User: What is the target?

Expert: A DNA-binding transcriptional regulator of the MarR family, from Roseibium. The sequence may cover just one domain.

User: These are the starting sequences.

Target: MELEWMRNVCLAHAARSTANLVTRHYNRFLAPIDLEITQAMLLGLIGAGEADSLSELARLLGVDRSTLQRNLKLLEEAGLVNKVRIAPNRIKPELSAAGQTKIREASEAWQQAQDSLTAELGEAGADTIRTQMKTLRKAVHKAGAS

Binder, a 66-residue minibinder: MSGLSKKEREKLKRERVKELEKEQKEAKKRIRKYLKSGDEEDEDDLQDDAFLLFYLEAQKVKVLQQ

Predicted complex (target, then binder):
């Protein structure tokens, strides 16, 4: 009875388990190029020039600061990101040439993951799912404002 | 199977990059507004625009490397 409620009624369980499953699916396509989705997004944000504040960058990615710093270090060690001094006491991440190539590869892998899901769902099915997730987010905001 | 000359293809690439950069600029403007507001509903929009920036950067790199 309690297990059945969790499987069939609980929205928190449904959302969390689905997010984990989808994340693992996309990361499976990124694994051959030694990336995860968050690292791919981080490269893109650095490339787009949204890297002036580490706290803002962490907020953009939806991760805490320690997670951001760990991923930046990994990308730097992989040669994809350089630290550039832009003022006496200010260092900013910038993409290397390899980092720019990696963004293209990540986008290709991401598209393959997306296409595999769209093939199973159909375009209309995928659109329905995106709409329902927006509805849930809106309900959460409305319930939280009460 | 393109019927376009090399010069016409390069012009189309430049126009596409320009469109992508315009969208990046608009997304950055929204991000700066969201960062100032502190509204929880803006947090969803903030992360949506952050993902959009990654996507647009990736598309720009693809076009330039064609």
């Amino acid at each position: 009875m309690e297990l059945e409620w969790m499987r069939n009624v609980c929205l928190a369980h449904a959302a969390r388990s689905t997010a984990n499953l989808v994340t693992r699916h996309y990361n499976r396509f990124l694994a051959p190029i030694d990336l995860e989705i968050t690292q791919a997004m981080l490269l893109g944000l650095i490339g787009a020039g949204e890297a002036d504040s580490l706290s803002e960058l962490a907020r953009l990615l939806g991760v805490d600061r320690s997670t951001l710093q760990r991923n930046l270090k990994l990308l730097e060690e992989a040669g994809l990101v350089n630290k550039v001094r832009i003022a006496p006491n200010r260092i900013k991440p910038e993409l290397s040439a390899a980092g720019q190539t990696k963004i293209r590869e990540a986008s290709e892998a991401w598209q393959q993951a997306q296409d595999s899901l769209t093939a199973e769902l159909g375009e209309a099915g995928a659109d329905t799912i995106r709409t329902q997730m927006k509805t849930l987010r809106k309900a959460v905001h409305k319930a939280g404002a009460s | 199977m393109s019927g376009l000359s090399k010069k016409e293809r390069e012009k189309l690439k430049r126009e596409r990059v320009k469109e992508l950069e315009k969208e990046q600029k608009e997304a950055k403007k929204r991000i700066r507004k969201y960062l100032k507001s502190g509204d929880e509903e803006d947090e969803d929009d903030l992360q949506d625009d952050a993902f959009l920036l990654f996507y647009l950067e990736a598309q720009k790199v693809k076009v330039l490397q064609q």

What is the site like?

Expert: It is mostly helical, with nonpolar M41, L45, L60, I103 and W110, basic R59, R104 and R137, and a loop bearing acidic E50 and D52. All structures and binding outcomes here are computed, not measured. Mutations are in the binder, and each mutant is compared with the parent, the best design so far.

User: Estimate how R32V+L35F+E40I+L53E affects binding.

Expert: It likely impairs it greatly. L53, in the second helix, lies against target L45 and E50. Glutamate gives up L45 and puts like charges together, a plausible cause, though the other mutations may contribute.

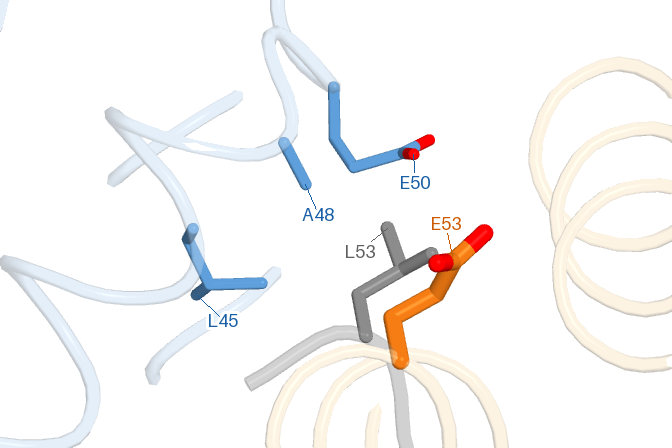
L53E near target L45, A48 and E50, with the old side chain gray, the new orange and target residues blue. Dashes in these pictures mark polar contacts in a single prediction; a bond that most other predictions lack is treated as absent in the text.

User: Is Q24F+E41S+F54M expected to keep, gain or lose binding?

Expert: Likely to keep it, so the parent stays. Methionine 54 trades target A40 for W110 while still covering M41 and G44, apparently one adequate nonpolar fit for another.

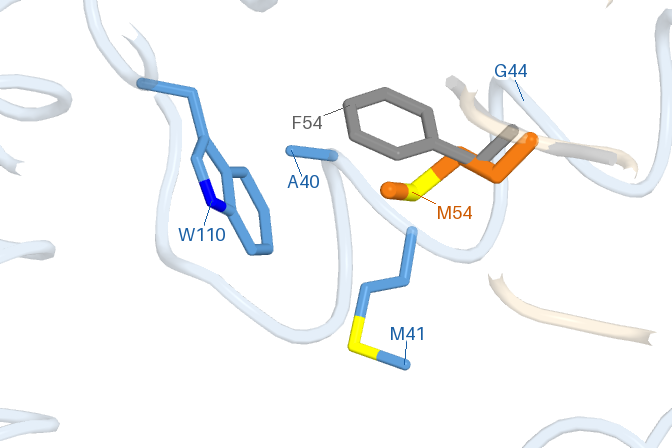
F54M with target A40, M41, G44 and W110.

User: Tell me plainly whether K28Y+E43Y+Y55L helps or harms.

Expert: Neither, by prediction. In the first helix, tyrosine 28 replaces lysine's hydrogen bond to the target A48 backbone with bonds to target E50 and E56. Position 43 loses its salt bridge to target R59 without evident cost.

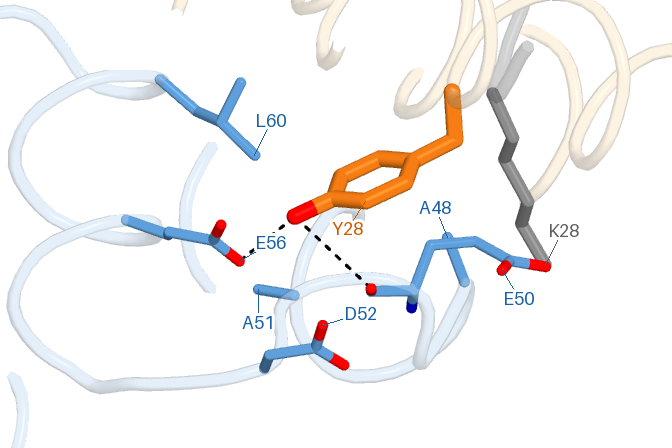
K28Y with target A48, E50, A51 and E56.

User: Does E43Q+L46Q+F51Y+Q59A tend to improve or spoil binding?

Expert: It is predicted to spoil it. L46 rests on target R59 and L60, whereas polar glutamine only grazes L60, probably weakening nonpolar packing. Tyrosine 51 keeps phenylalanine's partners.

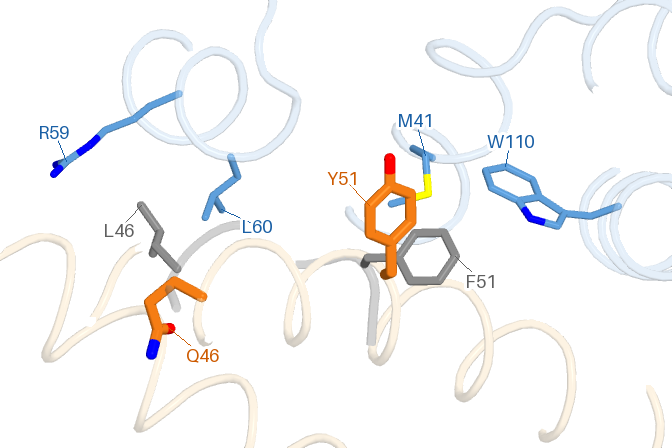
F51Y and L46Q with target M41, R59, L60 and W110.

User: State how E41S+E43Q+Q65K alters the interaction.

Expert: The modelled interaction is essentially unaltered. Lysine 65 swaps a hydrogen bond to target R104 for a nearby like charge, and the position 43 salt bridge goes again. Neither seems essential.

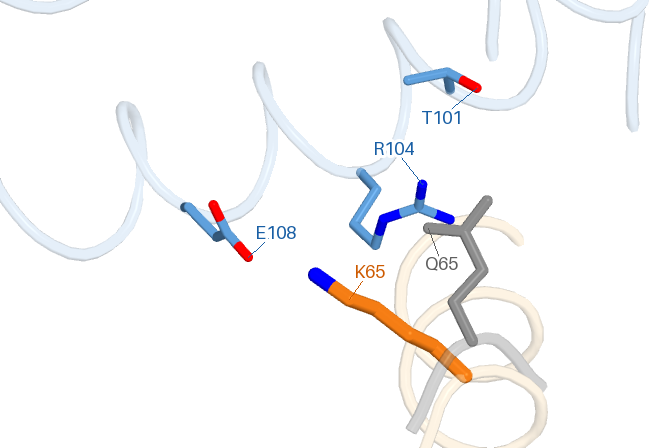
Q65K beside target R104.

User: What is the estimate for K28H+I31L+A50L?

Expert: It likely impairs binding. A50 sits against target L45 and L60. Leucine reaches L61 instead of L60, and the neighboring L46 loses target R59, suggesting that bulk displaces the helix. Histidine 28 also lets go of target A48.

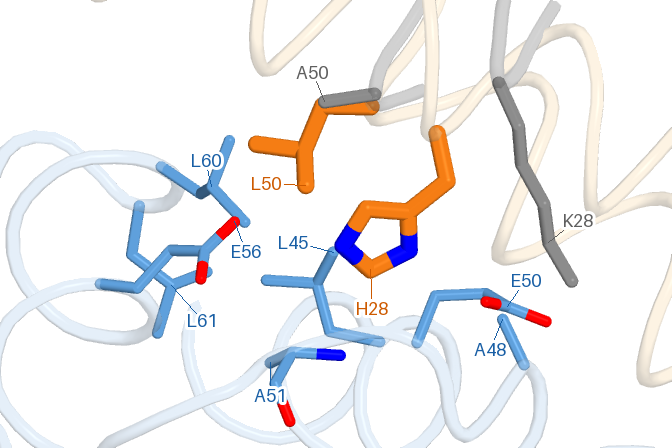
K28H and A50L with target L45, A48, E50, L60 and L61.

User: Should E40P+F51M+E57Y keep, gain or lose binding?

Expert: Likely to gain, and it becomes the parent. E57 touches target G44 and G47, while tyrosine spreads across G47, A48, L95 and I103. A ring plausibly suits that nonpolar surface better than a charge, though its effect is not isolated. Methionine 51 retains target M41 and W110, and the binder's R32 now engages the acidic loop.

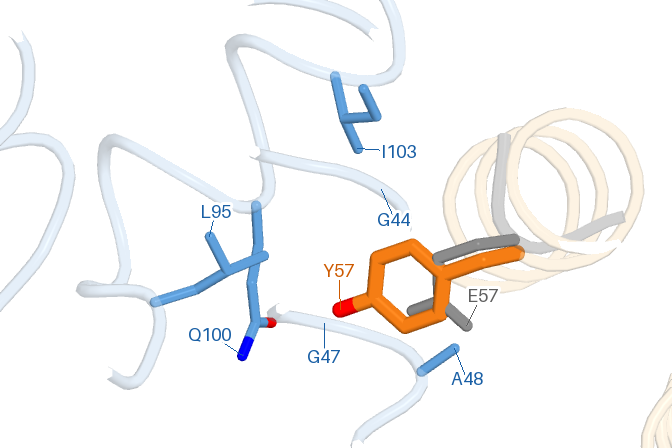
E57Y with target G47, A48, L95 and I103.

User: Does D44Y+L46Q+Q59M help or harm?

Expert: Harms, the prediction says. Tyrosine 44 leans on target R137 and H141 but lacks aspartate's hydrogen bond to H141. Glutamine 46 again loses target R59. Either could matter.

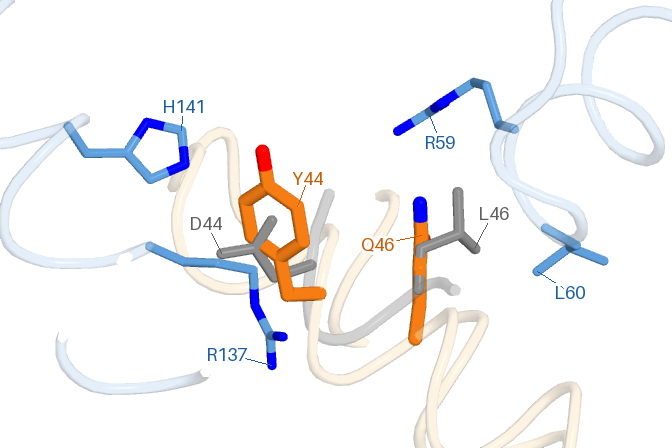
D44Y and L46Q with target R59, L60, R137 and H141.

User: Would K28A+S37R+A50K improve or spoil binding?

Expert: It is expected to spoil it. Lysine 50 bonds to the target L60 backbone but leaves L45, and a long, charged chain probably fits this nonpolar spot poorly. Alanine 28 cannot bond to target A48.

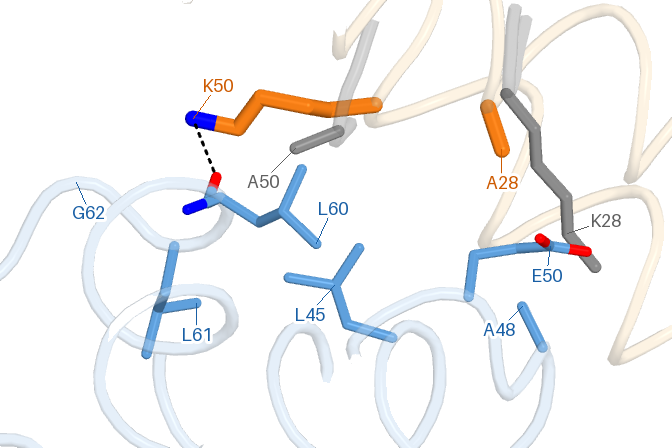
A50K and K28A with target L45, A48, E50 and L60.

User: How does L35N+D44W+L53F alter the interaction?

Expert: The predicted interaction is greatly diminished. Asparagine 35 replaces leucine's packing on target E56 and R59 with hydrogen bonds, tryptophan 44 drops the bond to target H141, and phenylalanine 53 loses target A48. The blame cannot be divided.

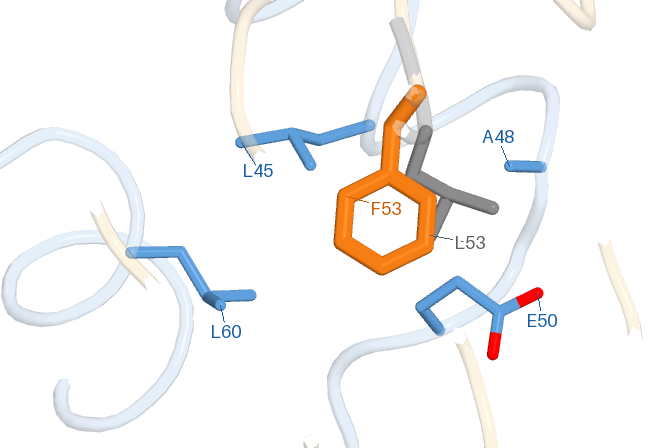
L53F with target L45, A48 and E50.

User: Estimate the effect of E41R+L46I+D48S+L53M.

Expert: It likely impairs binding severely. Serine 48 forfeits aspartate's salt bridge to target R137, methionine 53 only brushes leucine's partners, and isoleucine 46 loses target R59. Being nonpolar is apparently not enough at 46 and 53; shape may matter too.

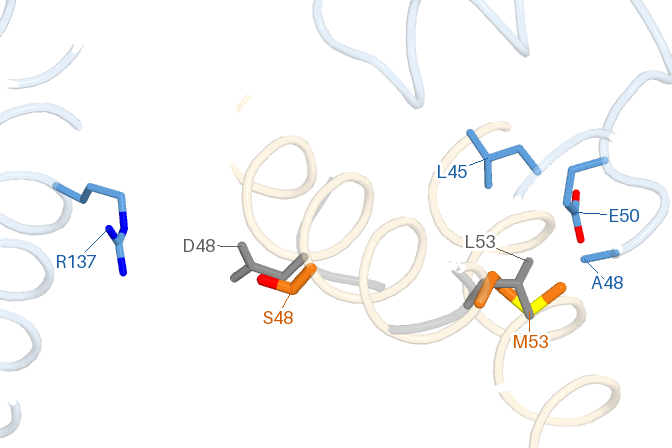
L53M and D48S with target L45, A48, E50 and R137.

User: Is E43M+Q47E+D48H likely to keep, gain or lose binding?

Expert: Likely to lose much of it. Histidine 48 makes no bridge to target R137, and glutamate 47 gives up glutamine's bond to the target R59 backbone. Since earlier mutants tolerate losing E43, these are the likelier causes.

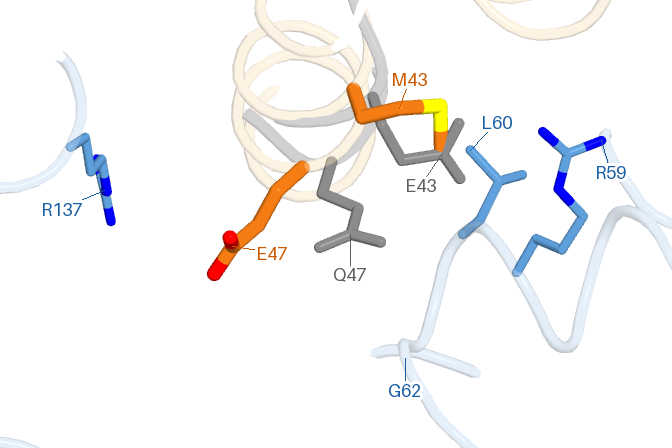
Q47E and E43M with target R59 and R137.

User: Plainly, does R32K+A50L+V61Q help or harm?

Expert: It harms predicted binding badly. R32 forms salt bridges with target E50, D52 and E56, but lysine scarcely reaches E50, perhaps lacking arginine's broad hydrogen-bonding head. Leucine 50 also loses target L45, and glutamine 61 moves from target I103 to R104.

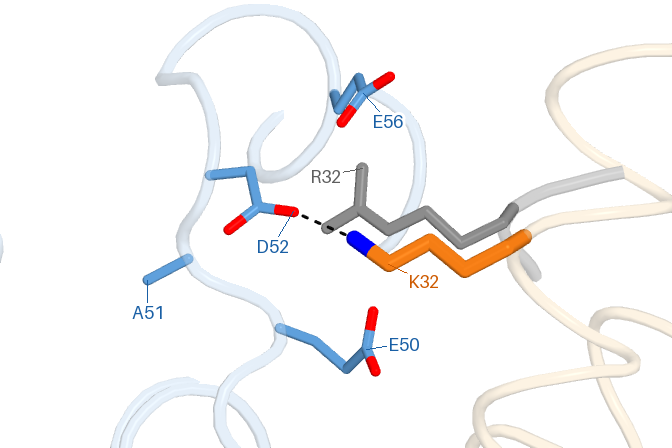
R32K with target E50, D52 and E56.

User: Does R32W+L35N+E41Q+K62D improve or spoil binding?

Expert: It tends to spoil it in the predictions. Uncharged tryptophan 32 finds no lasting partner in the acidic patch, and asparagine 35's hydrogen bonds to target E56 and R59 seemingly do not compensate.

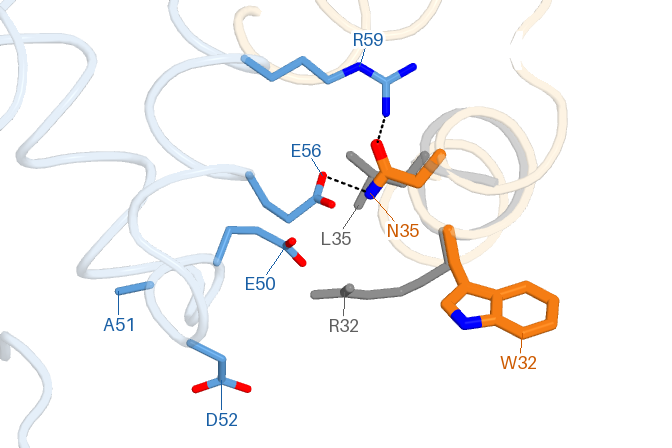
L35N and R32W with target E50, D52, E56 and R59.

User: State what L4M+Q24M+I31A+A58G does to the interaction.

Expert: The predicted interaction is enhanced, making this the parent. Alanine 31 keeps target E50 but releases L60, glycine 58 only skims target S107, and neither methionine makes a lasting contact. The binder's Q47 and Y55 now reach target G62 and W110, respectively. Smaller side chains may let the helices settle, but the contacts give no clear explanation.

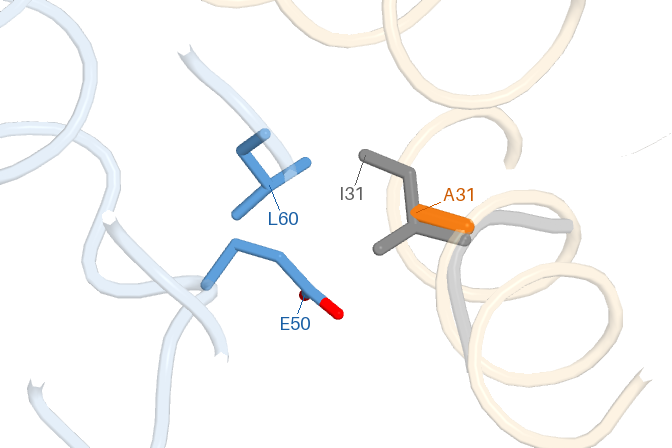
I31A with target E50 and L60.

User: Your estimate for A31L+L35M+L53Y+K62Q?

Expert: It likely impairs binding greatly. Tyrosine 53 loses target L45, leucine 31 loses target E50, and methionine 35 no longer lies along target R59. These losses seem to outweigh glutamine 62's new bond to target S107.

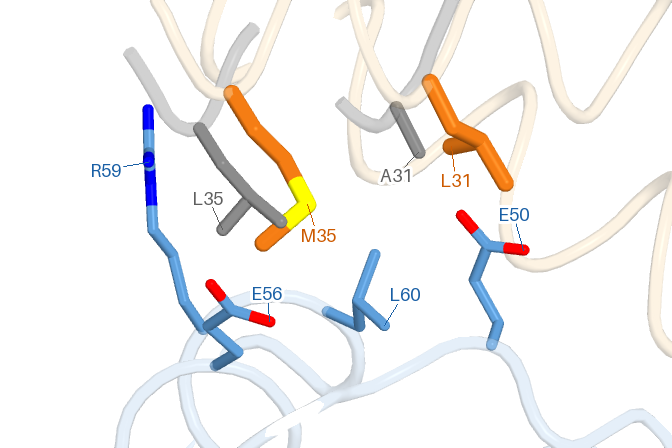
L35M and A31L with target E50, E56, R59 and L60.

User: Will K7E+E15R+A50G keep, gain or lose binding?

Expert: Likely to keep it. Positions 7 and 15 lie outside the interface. Glycine 50 has only faint contact with target L45 and L60, so staying small there seems to matter more than alanine's packing.

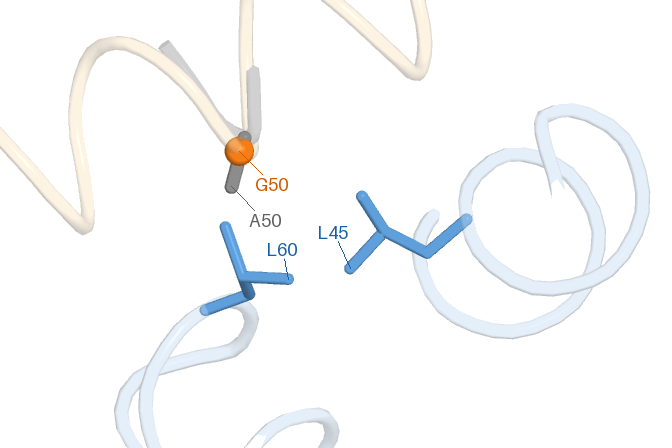
A50G with target L45 and L60.

User: Does R32S+L35V+Q59F help or harm?

Expert: It is predicted to harm considerably. Serine 32, short and neutral, loses arginine's salt bridges, and valine 35 stops packing against target R59. Both probably loosen the first helix's hold.

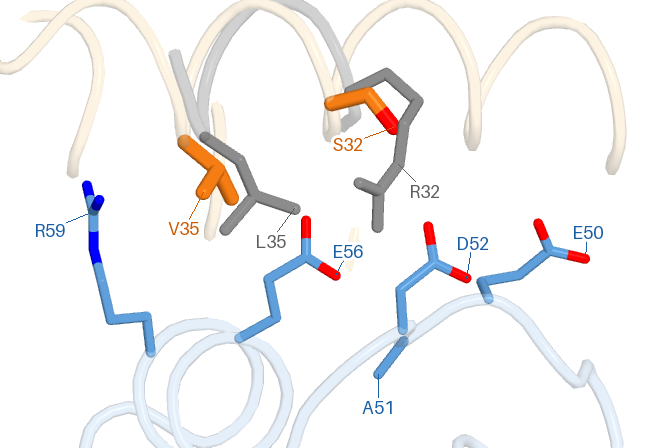
L35V and R32S with target E50, D52, E56 and R59.

User: Is binding improved or spoiled by K7E+K25A+K33A?

Expert: Neither, in the prediction. These first-helix positions have no lasting target contact before or after, which may explain why their charge matters little.

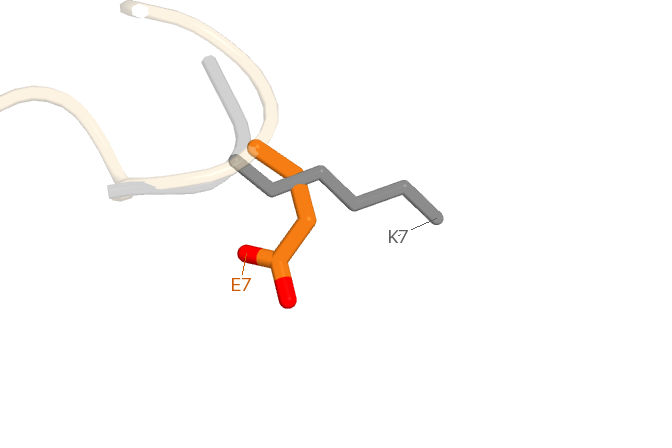
K7E, with no target residue close enough to draw.

User: Which design comes out best?

Expert: The one combining E40P+F51M+E57Y with L4M+Q24M+I31A+A58G. Its predicted binding is far better than the starting design's, and its interface is modelled with confidence.

Final sequence: MSGMSKKEREKLKRERVKELEKEMKEAKKRARKYLKSGDPEDEDDLQDDAMLLFYLYGQKVKVLQQ

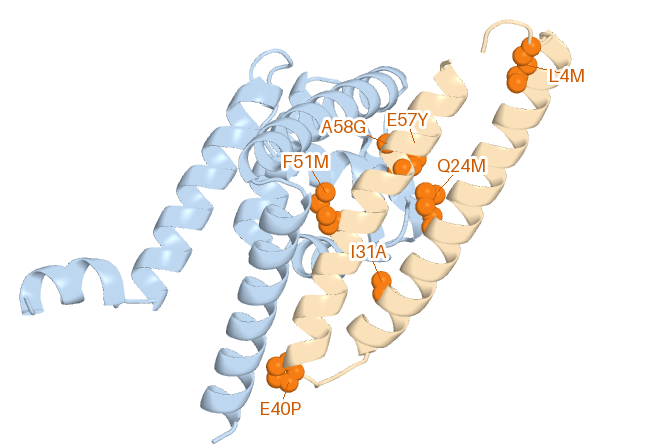
The final complex, with the target pale blue, the binder pale orange and side chains changed from the start as orange spheres.

User: What does this target want from a binder?

Expert: Mutations come in groups, so individual roles are inferred. Along the second helix, the predictions favor nonpolar coverage: leucine at 46 on target R59 and L60, leucine at 53 on target L45, methionine at 51 and phenylalanine at 54 on target M41 and W110, and tyrosine at 57 reaching target L95 and I103. Position 50 should stay as small as alanine or glycine.

Around that core, they favor arginine at 32 for target E50, D52 and E56, with leucine at 35 and alanine at 31 nearby. D44, Q47 and D48 supply polar links to target H141, the R59 backbone and R137, respectively. Positions 41, 43 and 65 appear more forgiving.

The predictions argue against bulk at 50, aromatics at 44, removing the acid at 48, and replacing R32, L35, L46 or L53, even with similar side chains.